Scientist: The target is human carboxypeptidase Z (CPZ): NPAGECHRPPAADSATCVDLQLRTCSDAAYNHTTFPNLLQHRSWEVVEASSEYILLSVLHQLLEGQCNPDLRLLGCAVLAPRCEGGWVRRPCRHICEGLREVCQPAFDAIDMAWPYFLDCHRYFTREDEGCYDP

The starting nanobody, numbered sequentially along its chain, is: QVQLQESGGGLVQPGGSLRLSCAASGFTFDSYGMSWVRQAPGEGREWVSSINPSGGDTFYADSVKGRFTIARDNVKNTLYLLMDSLKSDDTAVYYCAKPYSGKDWWIFDYWGQGTQVTVSS

Structure prediction before any mutation:
Amino acid sequence: NPAGECHRPPAADSATCVDLQLRTCSDAAYNHTTFPNLLQHRSWEVVEASSEYILLSVLHQLLEGQCNPDLRLLGCAVLAPRCEGGWVRRPCRHICEGLREVCQPAFDAIDMAWPYFLDCHRYFTREDEGCYDP
Amino acid sequence: QVQLQESGGGLVQPGGSLRLSCAASGFTFDSYGMSWVRQAPGEGREWVSSINPSGGDTFYADSVKGRFTIARDNVKNTLYLLMDSLKSDDTAVYYCAKPYSGKDWWIFDYWGQGTQVTVSS
């Protein structure tokens, strides 16, 4: 760790970066991801069959356009996390927390709980740990 | 034990209609919202429609809105999907899905075996 530089987030393991192939996430600011993702899915087939991806792909319709694209892109950072130079980057917790606060009324209107795969403390890291804004 | 059995699929020409049914047992049907999800060959699963426990609120994907109608009969414990104006893009296996809980109704803990809908000339 070079003295005086930003703290590098702890990547538990080096990763093989692969092309991001989720249509729902095609407008993400990055083009590469890795497996397993943050939910431990190990292939595109598993992701595309998952309840998490199904919900993510239709959230904007369910919420009548509210919170799109930010909430969708937040979910993309969990299902297809950014992979850069062999390292996985986690999205910032404060972005998740801000979106939950703003978007909660839209979820309440359709009687839906905040999705567990968007848990701001489990899948999102603090700024002092080197997160990025999705 | 929870069981979901879809039926009513088949081969139909473009512009045609079908009614899918899902017989439900092994749980208190009228306590759960229900959903239809479809999967075309080589594609991921696509949410189609959902209905709340009483049947008073219905939700549709943009791709089927105005053409499909979800309904339920809480006396017969049966979920329906009425499909009109069918297109080739509607070709898929259609699944009836039961949610894990009322507030996580997008998490499906049980699925039927599916029924094939094929729209071709």

All structures and binding changes here are computational predictions, not measurements.

The first design is I107V in the binder's CDR3, where the isoleucine rests against target Y116. What happens?

Colleague: The edit is predicted to be tolerated, and the start remains the parent. Valine still reaches Y116, which may be enough, although binder K103 loses its salt bridge to target D111.

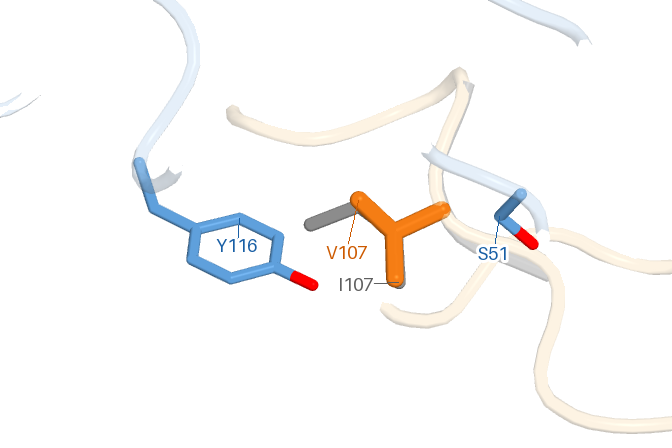
I107V near target S51 and Y116, with the old side chain gray, the new one orange and target residues blue. Only one of the repeated predictions is pictured each time, with dashes for its possible hydrogen bonds; the discussion ignores those that don't recur across predictions.

Scientist: Binder W105, also in CDR3, lies against target L62 and M112 and hydrogen-bonds to the backbone of I110 and D111. What about W105V?

Colleague: It is predicted to impair binding. The binder's placement becomes too uncertain to describe, but valine has neither tryptophan's broad ring nor its hydrogen-bond donor, a plausible reason for the loss.

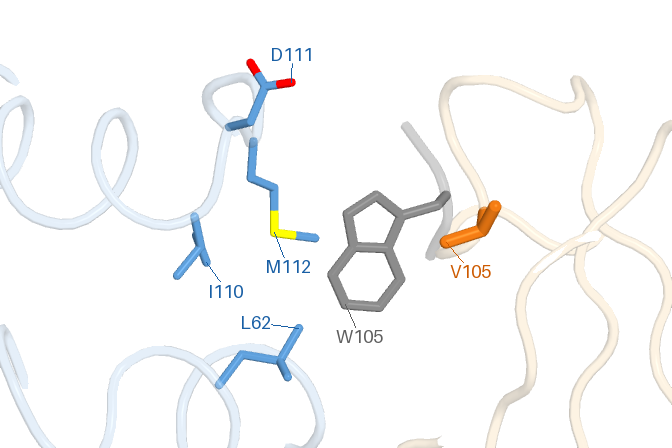
W105V with target L62, I110, D111 and M112.

Scientist: Back at the isoleucine beside target Y116, how does I107A fare?

Colleague: Predicted binding is about unchanged, so the parent stays. Alanine leaves Y116 and only grazes target S51, suggesting that the isoleucine's packing is dispensable.

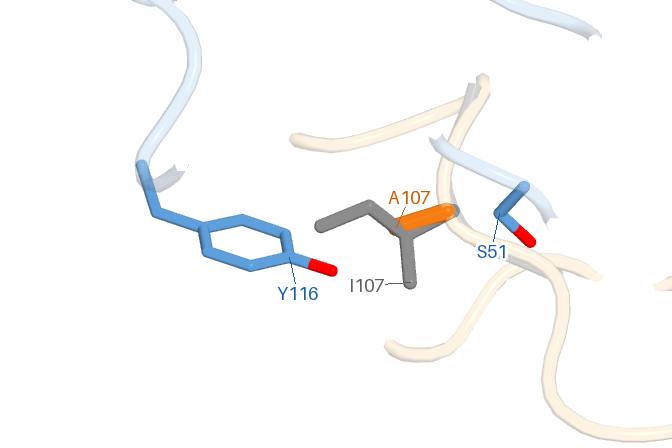
I107A with target S51 and Y116.

Scientist: And I107P, at that same Y116 contact?

Colleague: This is predicted to be advantageous and becomes the parent. Proline makes no consistent target contact here, but neighboring binder F108 now packs against target S51 and I54, while binder K103 loses its links to D111 and A113. Proline restricts the backbone, so it may help by shaping the loop.

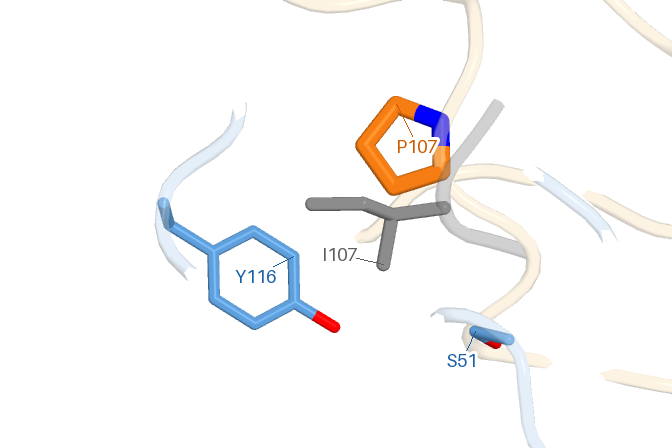
I107P with target S51 and Y116.

Scientist: The next design pairs F108Y with D109N in CDR3. Besides that packing, F108 has a backbone hydrogen bond to target S51, whereas D109 has no lasting target contact. What is the result?

Colleague: The pair is predicted to be severely damaging. No reliable bound arrangement emerges, so contacts cannot explain the loss, and neither edit can be blamed alone.

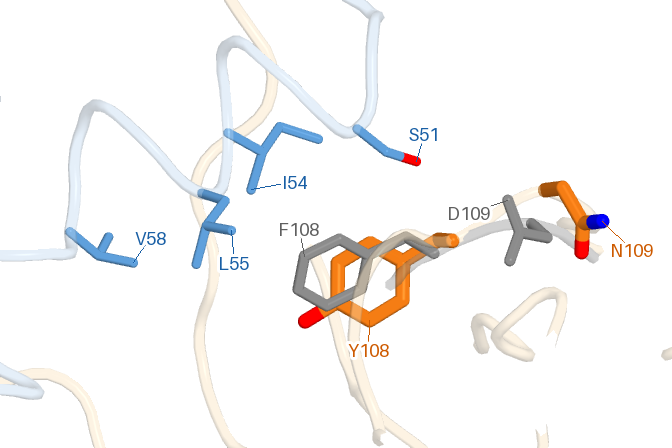
F108Y and D109N with target S51, I54, L55 and V58.

Scientist: What about D57R with D104Y? Binder D57 in CDR2 has no regular partner on the target, and D104 in CDR3 just brushes target A113.

Colleague: Together they are predicted to improve binding greatly, and both enter the parent. R57 forms a salt bridge with target D111 and a hydrogen bond to the backbone of A109. Y104 lies along target D111, M112 and A113. Replacing two acids near an acidic loop with a positive charge and an aromatic ring probably improves both charge matching and packing, though their shares are unknown.

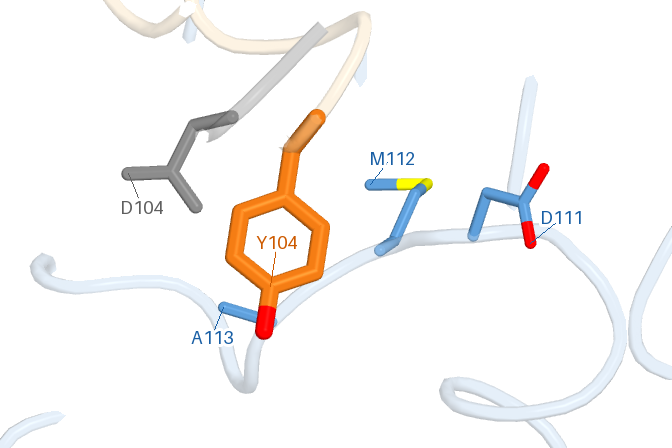
D104Y with target D111, M112 and A113.

Scientist: Now take N52L and R57D in CDR2. N52 only skims target D111, while R57 has those bonds to D111 and A109.

Colleague: That design is predicted to impair binding sharply. Neither new residue holds a target contact, and binder F59 comes away from target I110. Trading the salt bridge for an acid near D111 is a likely cause, but N52L may contribute.

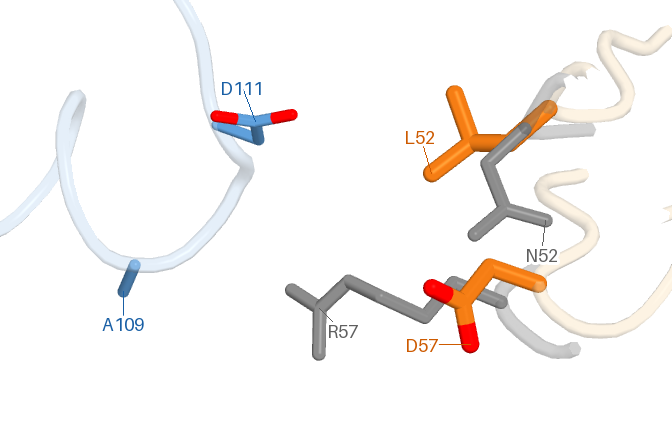
R57D and N52L with target A109 and D111.

Scientist: How about F108D, replacing the binder ring that sits against target S51 and I54?

Colleague: It is predicted to be highly damaging, and the binder cannot be placed with confidence. Aspartate removes the aromatic surface and would put a charge beside the nonpolar I54, which is probably costly.

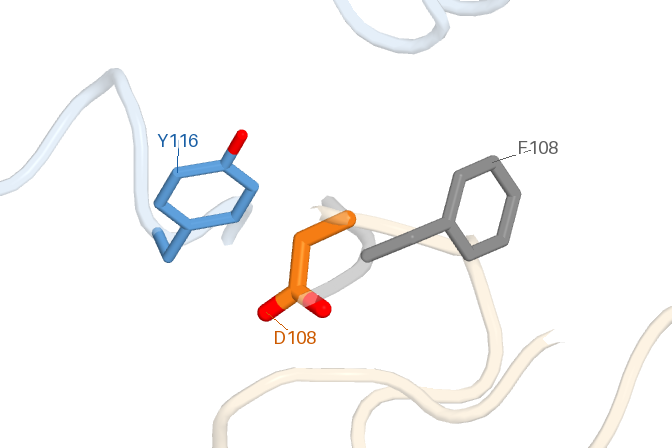
F108D with target Y116, the old binder laid onto the new pose.

Scientist: Another design combines R57D and P107E. In the parent, R57 engages target A109 and D111, and P107 now touches target Y116. How does it compare?

Colleague: These edits are predicted to impair binding greatly. E107 keeps the Y116 contact and hydrogen-bonds to its backbone, and binder K103 regains its salt bridge to target D111, but D57 loses the arginine's contacts. Both designs containing R57D fare badly, which points toward the arginine's importance without isolating it. Losing proline's constraint could matter too.

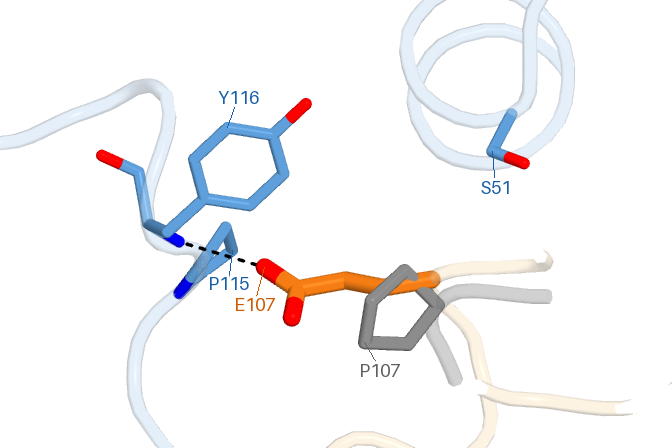
P107E with target S51, P115 and Y116.

Scientist: What of W105Y with P107W? Binder W105 currently meets target V58 and M112 and bonds to the I110 backbone, while P107 rests on Y116.

Colleague: The combination is predicted to be damaging. W107 spreads across target S51, L55, P115, Y116 and F117, but Y105 makes only glancing contact with I110 and D111. As with W105V, losing the tryptophan may be the problem, though the proline goes too. Broader contact at one position does not guarantee a better design.

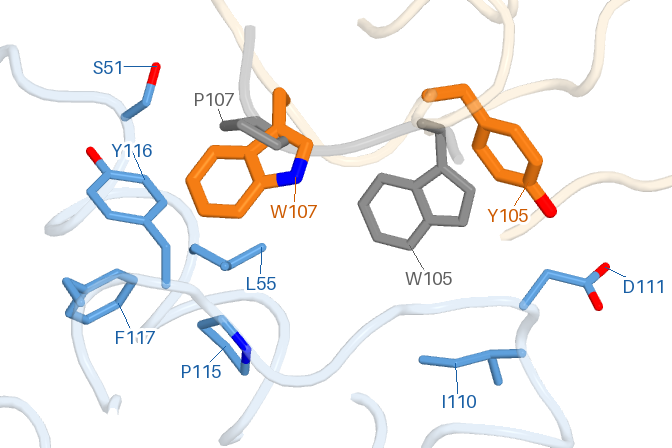
P107W and W105Y with target S51, L55, I110, D111, P115, Y116 and F117.

Scientist: Next are F59W and F108W. Binder F59 in CDR2 lies against target I110 and D111, and F108 against S51 and I54. What do larger rings do?

Colleague: They are predicted to improve binding, and this design becomes the parent. Both tryptophans keep the same partners, and the backbone hydrogen bond from position 108 to S51 persists. They may cover those surfaces more fully, but the contacts show no clear cause, and neither edit can take the credit alone.

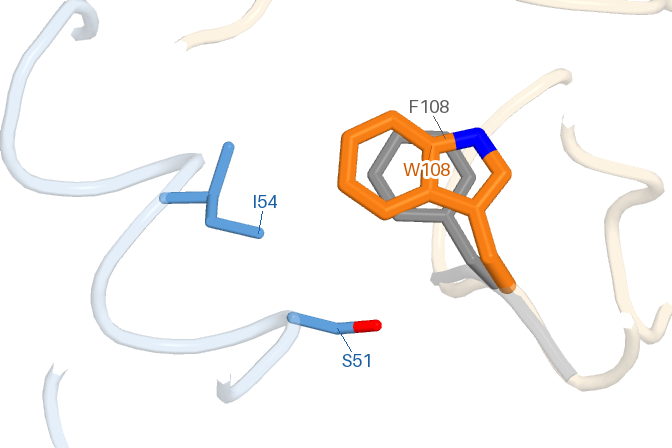
F108W with target S51 and I54.

Scientist: With W59 on target I110 and D111, what does W59R do?

Colleague: It is predicted to be tolerated, with no clear gain, so the parent keeps W59. R59 packs against I110, forms a salt bridge with D111 and bonds to the target A109 backbone, while binder R57 loses its own bond to A109. The two arginines may partly duplicate one role.

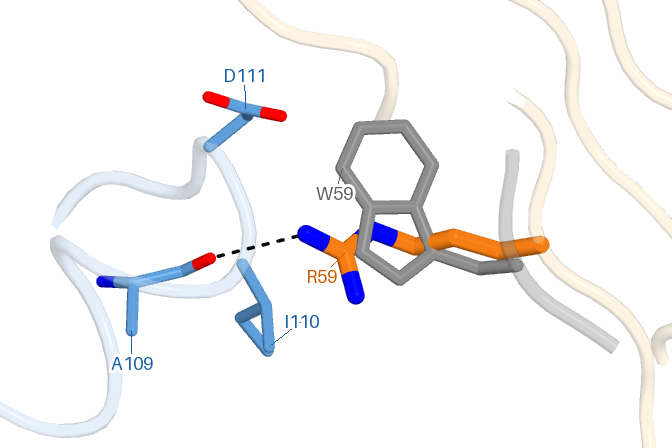
W59R with target A109, I110 and D111.

Scientist: And W108Y, where the tryptophan contacts target S51 and I54?

Colleague: The edit is predicted to be roughly neutral, leaving the parent in place. Tyrosine preserves the packing and the backbone hydrogen bond, so several aromatic rings seem to suit this spot. That casts suspicion on D109N in the earlier pair with F108Y, although the surrounding sequence differs.

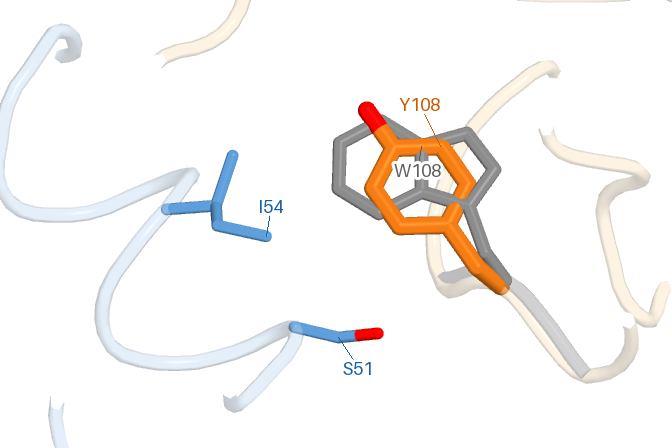
W108Y with target S51 and I54.

Scientist: Binder Y104 lies along target D111, M112 and A113. How does Y104W fare?

Colleague: It is predicted to be strongly damaging. Tryptophan touches the same residues, so the contacts do not explain the loss. Its bulk or its lack of a hydroxyl may suit this loop less well, but that is conjecture.

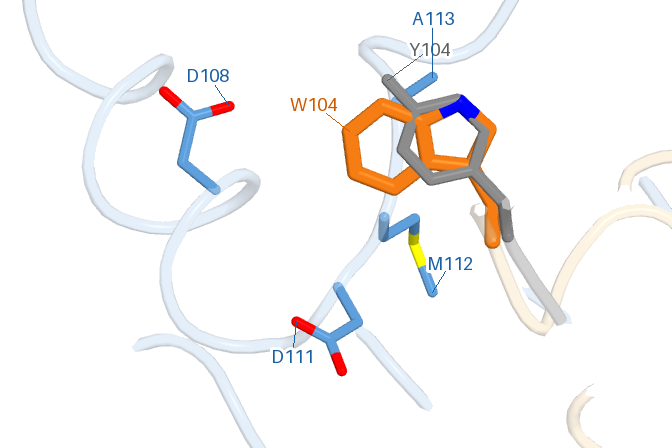
Y104W with target D108, D111, M112 and A113.

Scientist: Which design is best overall?

Colleague: The one carrying D57R, F59W, D104Y, I107P and F108W. It is predicted to bind far better than the start, with a confidently modelled interface: QVQLQESGGGLVQPGGSLRLSCAASGFTFDSYGMSWVRQAPGEGREWVSSINPSGGRTWYADSVKGRFTIARDNVKNTLYLLMDSLKSDDTAVYYCAKPYSGKYWWPWDYWGQGTQVTVSS

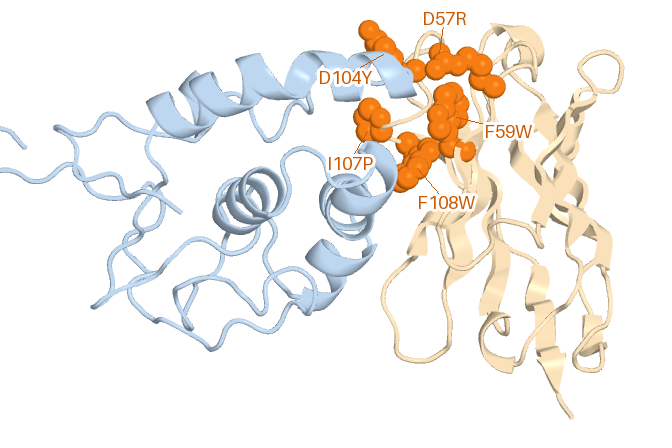
The whole final complex, with the target pale blue, the binder pale orange and side chains that differ from the start as orange spheres.

Scientist: So what does this target want from a binder?

Colleague: The predictions favor aromatic packing across its largely nonpolar helical surface and adjoining loop, with a positive charge near target D111. Binder R57 supplies that charge, while position 59 accepts tryptophan or arginine against target I110 and D111.

In CDR3, they favor Y104 along target D111 to A113, W105 against L62 and M112, and tryptophan or tyrosine at 108 against S51 and I54. Proline is preferred at 107, perhaps for loop shape. Binder W106 spans target S51, L55, M112 and P115 to F117, and framework R45, W47, D62 and W111 also meet the helical surface, though no edit tests these positions.

The predictions argue against valine at binder position 105, aspartate at 108 and tryptophan at 104. Less certainly, because they come paired with other edits, R57D, W105Y and D109N also look worth avoiding.